The target is an HPt domain-containing protein from Planctomycetaceae.

Target sequence: MISTQNLEPVRSEYADDEDFAELLEMFAEEIPDRRQRLEAAFADQNIEEVKTLAHQLKGAGGGYGYPDLTVVAARLESACKELDSAAMQTHYEALHAYLARITH

Starting nanobody, numbered sequentially like the target: QVQLQESGGGLVQPGGSLRLSCAASGDISRFLEPGWYRQSPGKQRELVATIYPRGVTDHVYSVKGRFTISRENAKNAWYLQMNSLKPEDTGVYYCHADSGRSGDSWGQGTQVTVSS

Modelled complex:
């Protein structure tokens, strides 16, 4: 198989709205830190912290115009509420990878 | 650095209400994710509610339907209206925001005690 992972940046629905340009840049600049905190919480099996971080990213998706962020984060939050370890692993990986694509 | 100051805490009976205010020393229209956190005795500080751009607000499950976050950019302030208070809501409440170039800012906290 010769496929490669899709690393294409995700654009906000509001990327062309000058009123939000600075806030979108600030959000994107914080993503590496949020991603690292999510990674650390997951590695430590801190389910409550993973749930909290997912909850925050779910809300941020709506506010910053990343609807797919909301979908992926909501799935991880739900897996944490159900204590579904297999789903947590799957949705953690999806959210962790998605966050790397927010670079603007 | 932006300065944040909470007010409105106090002692209240179960089922009562309180309104917390966070006053900021700068223009809050550009703040990233103004919010409220709380710390109960012996526990870690936890998220309560957040304001996102475009009027989106969010609340954690334990307070959803009882607490409402809001802001007034003209007064450089945001608020937490707390209704139907329960003993488990007792704690120190902190306002928080990212003010951009200055980074994260935290208030000093205001005590909320819910006791019969």
């Amino acid at each position: 198989m010769i496929s490669t992972q899709n690393l294409e940046p995700v654009r906000s629905e509001y990327a062309d709205d000058e009123d939000f340009a600075e806030l979108l840049e600030m959000f994107a600049e914080e993503i590496p830190d949020r991603r690292q905190r999510l990674e650390a919480a997951f590695a430590d099996q801190n389910i409550e912290e993973v749930k909290t971080l997912a909850h925050q990213l779910k809300g941020a998706g709506g506010g910053y115009g990343y609807p797919d962020l909301t979908v992926v984060a909501a799935r991880l939050e739900s897996a944490c509420k159900e204590l579904d370890s297999a789903a947590m692993q799957t949705h953690y990986e999806a959210l962790h990878a998605y966050l790397a694509r927010i670079t603007h | 650095q932006v300065q944040l100051q909470e007010s409105g805490g106090g002692l209240v009976q179960p089922g009562g209400s309180l309104r917390l205010s966070c006053a900021a020393s700068g223009d809050i229209s550009r703040f990233l994710e103004p919010g409220w956190y709380r710390q109960s005795p012996g526990k870690q500080r936890e998220l309560v509610a957040t304001i996102y751009p475009r009027g989106v607000t969010d609340h954690v499950y334990s307070v959803k339907g009882r607490f409402t976050i809001s802001r007034e950019n003209a007064k450089n302030a945001w608020y937490l209206q707390m209704n139907s208070l329960k003993p488990e809501d007792t704690g120190v409440y902190y306002c928080h925001a990212d003010s951009g170039r200055s980074g994260d800012s935290w208030g000093q906290g205001t005590q909320v005690t819910v006791s019969s």

All structures and changes in binding described here are computed predictions, and none has been measured.

## Mutant 1

Problem: True or false: L32->W + Y52->Q would boost the binder's predicted affinity.

Solution: False; predicted affinity falls sharply. In the parent sequence, L32 in CDR1 rests against target M26, E30 and Y64. Y52 in CDR2 covers target G59 and A60 and hydrogen-bonds to the backbone of target Q56. The mutant cannot be placed reliably, so its contacts are unknown. Added bulk at 32 or the missing ring at 52 could be responsible.

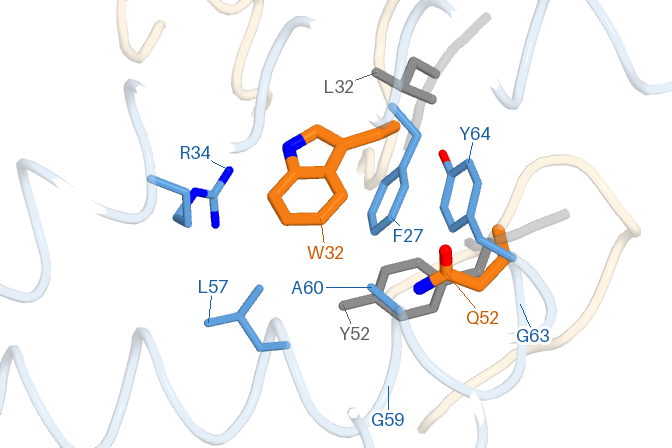
L32->W + Y52->Q near target F27, G59, A60 and Y64, with old side chains gray, new ones orange and target residues blue. In every panel, a dashed line is a polar contact in that particular model; the description keeps to bonds found in a majority of the models.

## Mutant 2

Problem: Tell me whether S29->T + D58->N leaves predicted binding better or worse than in the parent sequence.

Solution: Better. In CDR1, T29 grazes target L23, where serine had no lasting contact. In CDR2, N58 keeps the aspartate's hydrogen bond to target H55, adds one to that residue's backbone and reaches target G59. An amide can donate hydrogen bonds as a carboxylate cannot, which may help, though neither substitution is tested alone. Both enter the parent sequence.

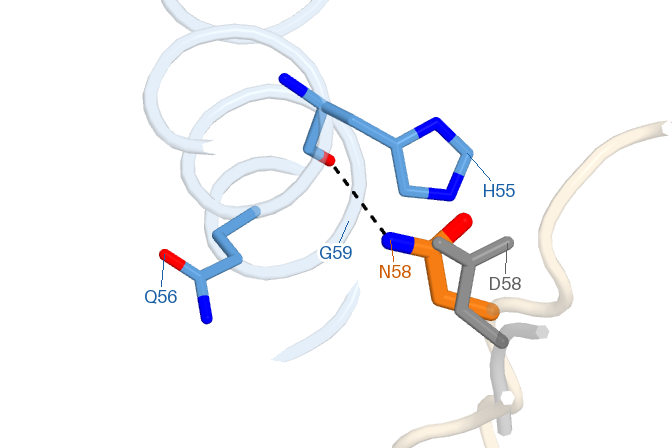
D58->N beside target H55, Q56 and G59.

## Mutant 3

Problem: Summarise the predicted binding consequence of L32->R + G100->D.

Solution: Greatly reduced predicted binding. R32 keeps the leucine's contacts with target M26, F27, E30 and Y64 and adds a hydrogen bond to the M26 backbone. However, it brings positive charge into a largely nonpolar patch near target R34. In CDR3, D100 only skims target M26 and E30, as glycine did, but puts an acid near that glutamate. Either charge may be costly.

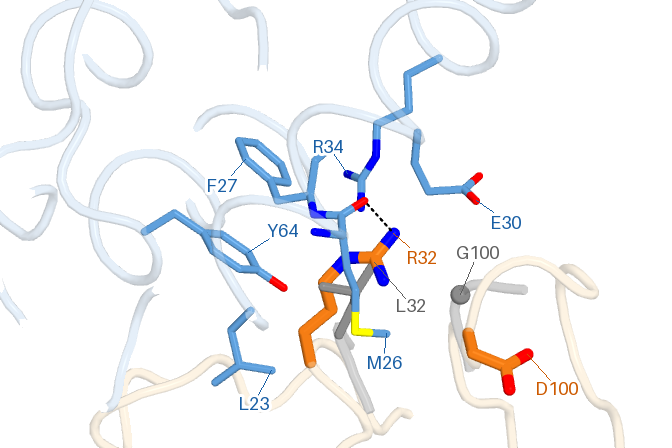
L32->R + G100->D near target M26, F27, E30, R34 and Y64.

## Mutant 4

Problem: Imagine a binder that differs from the parent sequence only by Y52->L + V56->N. How would its predicted affinity compare?

Solution: Lower predicted affinity. The tyrosine spans target G59, A60, G63 and Y64 and bonds to the target backbone, whereas L52 retains only G59. Also in CDR2, N56 largely gives up the valine's hold on target G62 and G63. Glycines leave a helix surface open to close packing, and both substitutions seem to cover it less well.

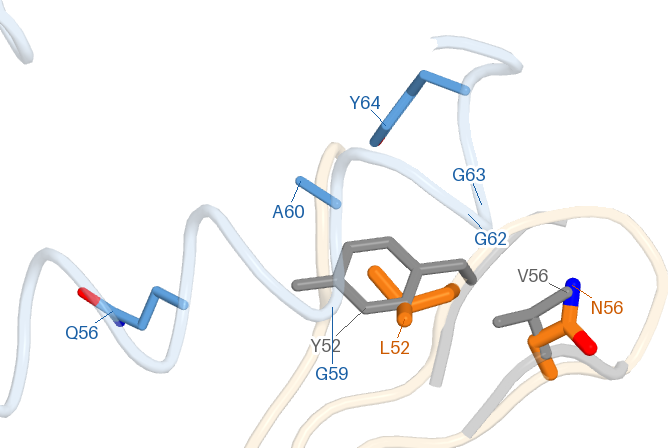
Y52->L + V56->N over target G59, A60, G62 and G63.

## Mutant 5

Problem: True or false: E33->L would raise predicted affinity.

Solution: False; predicted affinity drops steeply. E33 in CDR1 forms a salt bridge with target R34, while leucine merely brushes target R34, Q56 and Y64. The backbone of binder L32 also loses its hydrogen bond to target Y64. This lone substitution suggests that the acid both pairs with the arginine and helps seat the loop.

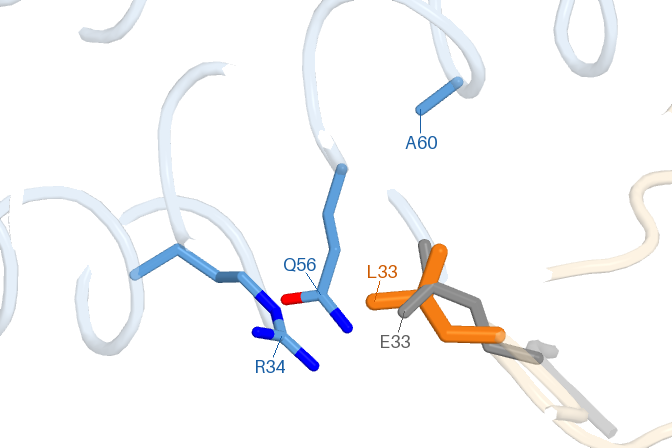
E33->L near target R34, Q56 and A60.

## Mutant 6

Problem: Is predicted binding better or worse with L32->N + S99->V?

Solution: Worse. N32 hydrogen-bonds to target Y64 but abandons the leucine's packing against target M26, F27, E30 and Y64. In CDR3, V99 loses the serine's faint touch on target M26. The lost nonpolar contact at 32 is the likelier cause, although the pair cannot be separated.

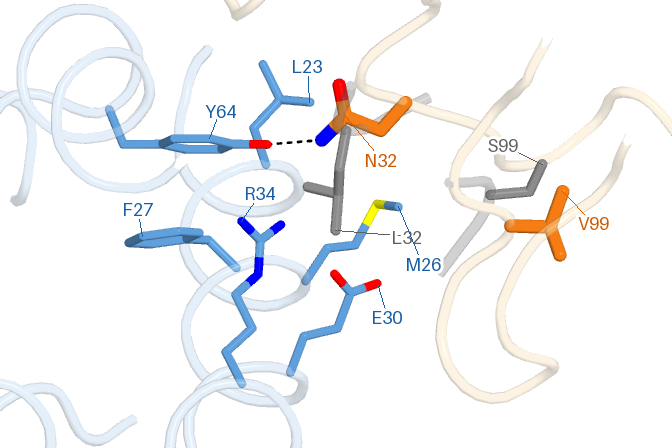
L32->N + S99->V near target M26, F27, E30 and Y64.

## Mutant 7

Problem: Sum up what Y52->H + R54->F is predicted to do to binding.

Solution: Much weaker predicted binding. H52 still covers target G59, A60 and G63, but loses target Y64 and the tyrosine's bonds to the target backbone. In CDR2, R54 lies against target Y14 and F20 and forms a salt bridge with target D17; phenylalanine keeps only F20. The smaller, polar ring at 52 and the broken charge pair may both contribute.

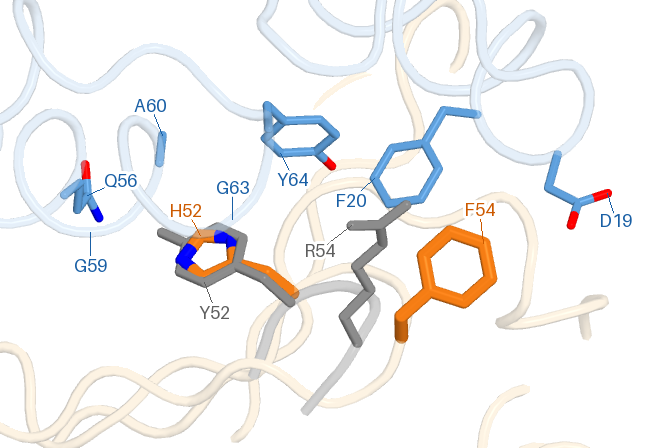
Y52->H + R54->F near target F20, G59, A60 and G63.

## Mutant 8

Problem: Suppose the only change is Y52->F. How would predicted affinity compare with that of the parent sequence?

Solution: Higher predicted affinity. Without the hydroxyl, the hydrogen bonds to the backbone of target Q56 and A60 disappear, and the ring settles against target Q56, G59 and A60. Binder T50 replaces framework Y37 as the hydrogen-bond partner of target Q56. The ring appears to be what matters, and the hydroxyl's bonds may not have repaid the cost of burying it. F52 joins the parent sequence.

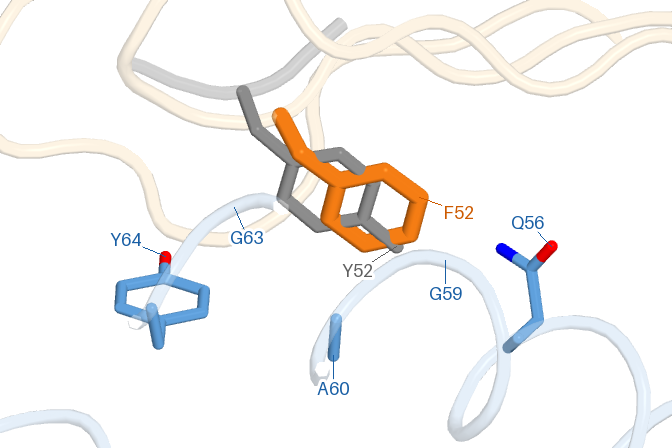
Y52->F against target Q56, G59 and A60.

## Mutant 9

Problem: True or false: V56->L + N58->R would strengthen predicted binding.

Solution: False; predicted binding is far weaker. L56 keeps target G62 but loses G63. R58 touches target G59 but gives up the asparagine's packing and backbone hydrogen bond at target H55. Both longer side chains seem to fit this shallow surface poorly.

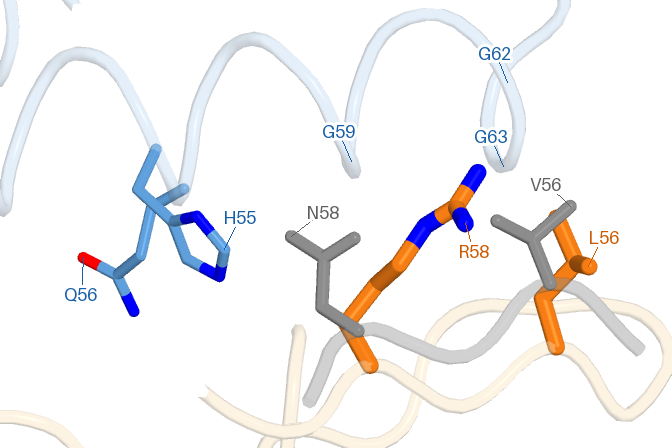
V56->L + N58->R near target H55, G59, G62 and G63.

## Mutant 10

Problem: Tell me whether P53->N + D98->H makes predicted binding better or worse.

Solution: Neither; predicted binding is about equal. P53 in CDR2 nestles among target F20, L23, G63 and Y64, of which asparagine keeps only L23. In CDR3, H98 trades the aspartate's salt bridge with target R34 for packing and a hydrogen bond with target E30, removing an acid-to-acid approach. Gains and losses may cancel. The parent sequence stays as it is.

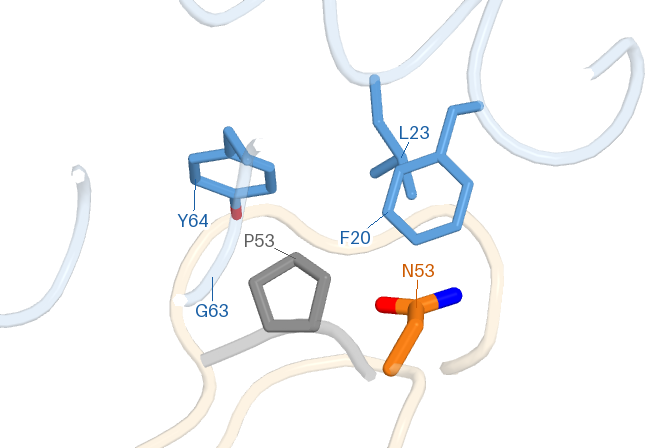
P53->N near target F20, L23, G63 and Y64.

## Mutant 11

Problem: Summarise the predicted effect of F52->W + P53->R on binding.

Solution: Severely reduced predicted binding. W52 keeps target G59 and A60, leaves Q56 and extends to G63 and Y64. R53 retains target L23 and bonds to the backbone of target D19, but loses the proline's contacts with target F20, G63 and Y64. Adjacent bulky residues may distort the loop, and a charge may not suit the proline's nonpolar niche.

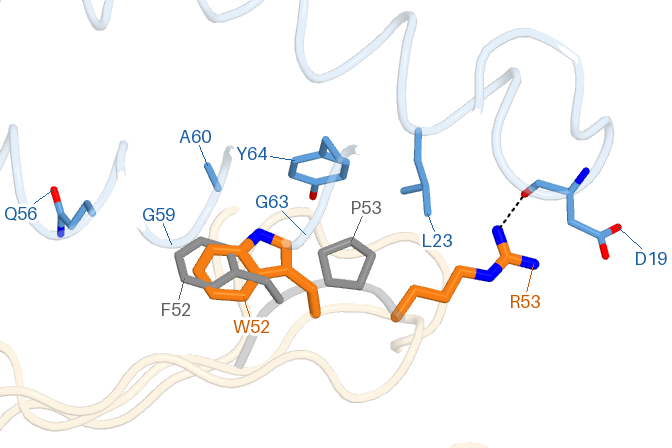
F52->W + P53->R near target D19, L23, G59, G63 and Y64.

## Mutant 12

Problem: Picture the parent sequence with P34->Q + S102->G. How would its predicted affinity compare?

Solution: Higher predicted affinity. Position 34 in CDR1 has no persistent contact with the target before or after. In CDR3, G102 just grazes target E30, where serine made no regular contact. The contacts do not explain the gain, though replacing proline and introducing glycine could both free the loops to settle differently. Both substitutions are carried forward.

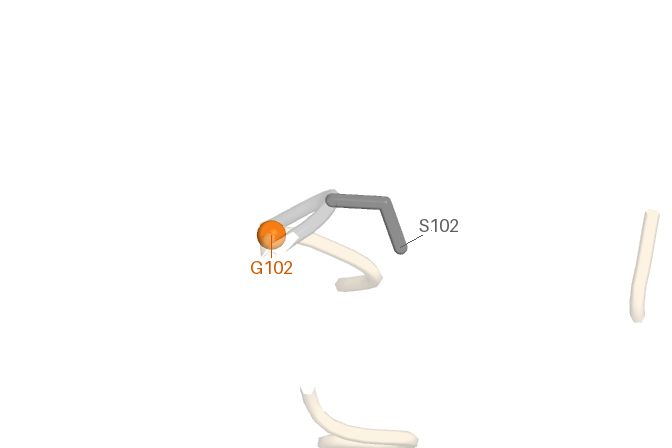
S102->G, with no target residue near enough to be drawn.

## Mutant 13

Problem: True or false: R54->I would increase predicted affinity.

Solution: False; predicted affinity falls a long way. Isoleucine keeps target Y14 and adds target F20 and G63, but cannot form the salt bridge with target D17. Framework L47 also leaves target T52 and Q56. Together with the earlier mutant carrying F54, this suggests that nonpolar contact cannot replace the charge pair.

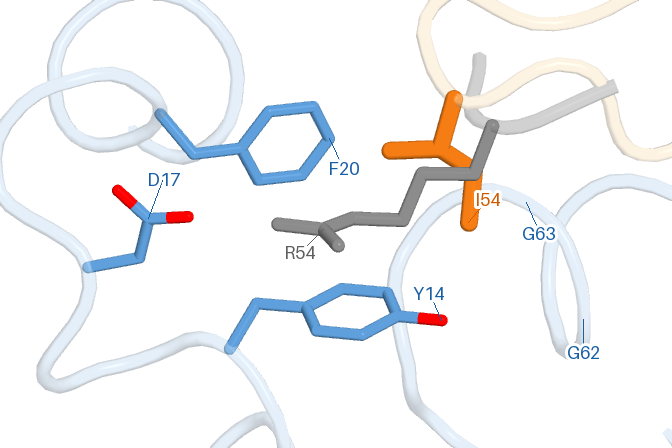
R54->I near target Y14, D17, F20 and G63.

## Mutant 14

Problem: Does R30->L + N58->L leave predicted binding better or worse?

Solution: Far worse. R30 in CDR1 forms a salt bridge with target E22, whereas leucine only skims target L23 and M26. L58 lies against target H55, K58 and G59 but cannot make the asparagine's hydrogen bond, and the backbone of binder H59 loses its own bond to target H55. Both sites exchange polar pairing for nonpolar contact, and either may account for the drop.

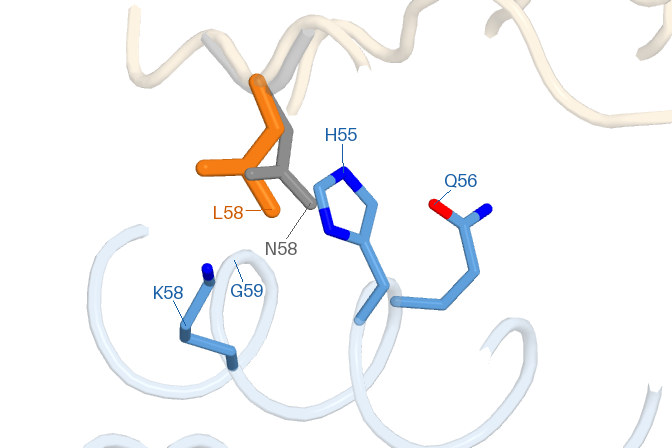
N58->L beside target H55, K58 and G59.

## Mutant 15

Problem: State the predicted binding consequence of F31->W.

Solution: Essentially unaltered predicted binding. Either ring at this CDR1 position makes only glancing contact with target L23 and Y64, so the extra bulk seems to matter little. Binder N58 gains a hydrogen bond to target Q56 without evident benefit. The parent sequence keeps F31.

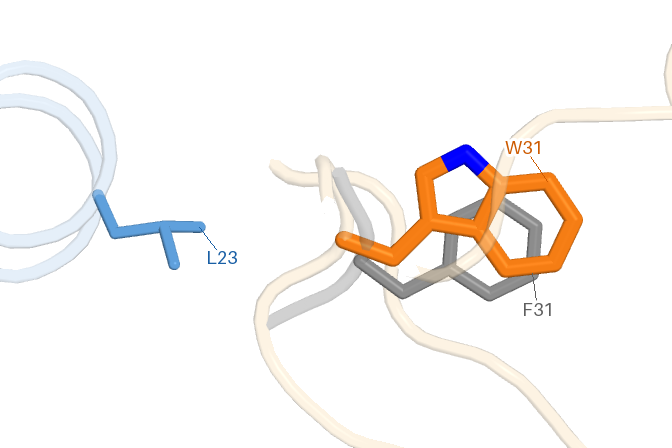
F31->W near target L23.

## Mutant 16

Problem: Imagine introducing only L32->M + F52->N. How would predicted affinity compare with that of the parent sequence?

Solution: Much lower predicted affinity. M32 preserves most of the leucine's contacts, losing only target L23. N52 bonds to the backbone of target G59 and touches target G63, but no longer covers G59 and A60. The salt bridge from binder E33 to target R34 also breaks. Losing the ring is the more plausible cause, though methionine is not tested alone.

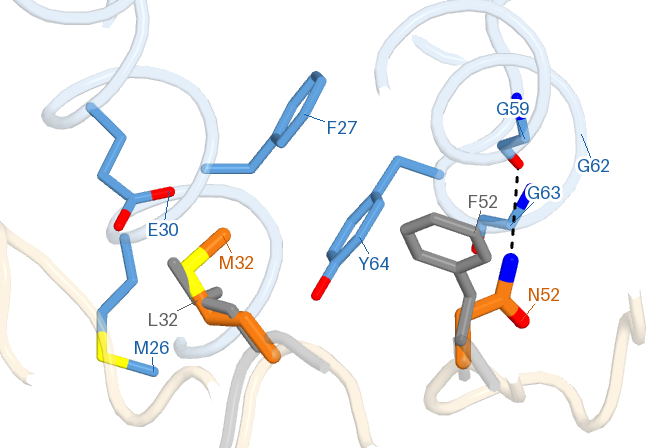
L32->M + F52->N near target M26, F27, G59, G63 and Y64.

## Mutant 17

Problem: True or false: L32->Q + D98->E would improve predicted affinity.

Solution: False; predicted affinity is far lower. Q32 touches target M26 and bonds to its backbone, but loses the packing with target L23, F27, E30 and Y64. E98 stays close to the like-charged target E30 while losing the salt bridge with target R34, and binder R101 parts from target E29. Poorer packing and lost charge pairs probably both count.

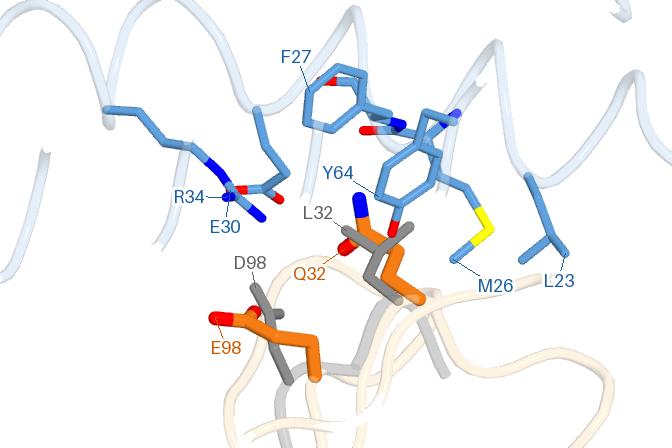
L32->Q + D98->E near target L23, M26, F27, E30, R34 and Y64.

## What the target wants

The best design is mutant 12, which carries S29->T + P34->Q + Y52->F + D58->N + S102->G and is predicted, with a confidently modelled interface, to bind far better than the start.

Its sequence: QVQLQESGGGLVQPGGSLRLSCAASGDITRFLEQGWYRQSPGKQRELVATIFPRGVTNHVYSVKGRFTISRENAKNAWYLQMNSLKPEDTGVYYCHADSGRGGDSWGQGTQVTVSS

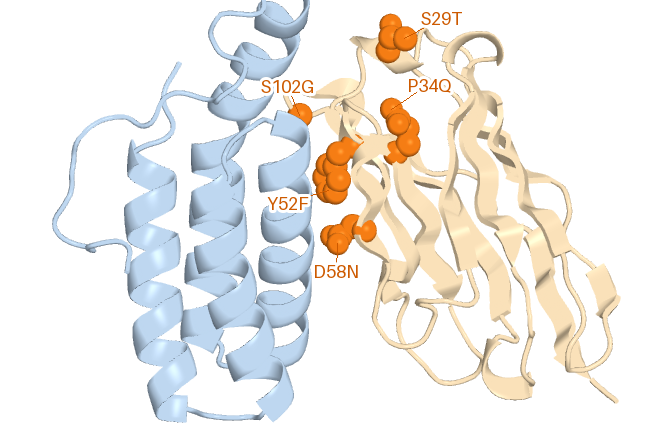
The whole final complex, with the target pale blue, the binder pale orange and side chains that differ from the start as orange spheres.

The predictions favor close nonpolar packing at the centre of the site. Binder L32 fills the patch formed by target L23, M26, F27, E30 and Y64, and F52 lies over target G59 and A60, where it outperforms tyrosine. Beside them, binder P53 meets target F20 and Y64, and the compact V56 covers target G62 and G63.

Around this centre, they favor matched polar partners. The clearest cases are an acid at binder 33 for target R34 and an arginine at binder 54 for target D17. The best design also pairs binder R30 with target E22, D98 with target R34 and R101 with target E29, and uses a small amide at 58 to bond with the backbone of target H55. Q34 and G102 are favored as a pair for reasons the contacts leave open, while position 31 accepts either ring tried.

The predictions argue against nonpolar replacements for the charges at 33 and 54. With less certainty, since these substitutions came in pairs, they also disfavor polar, charged or oversized residues at 32, smaller or bulkier replacements for the phenyl ring at 52, and longer side chains at 56 and 58.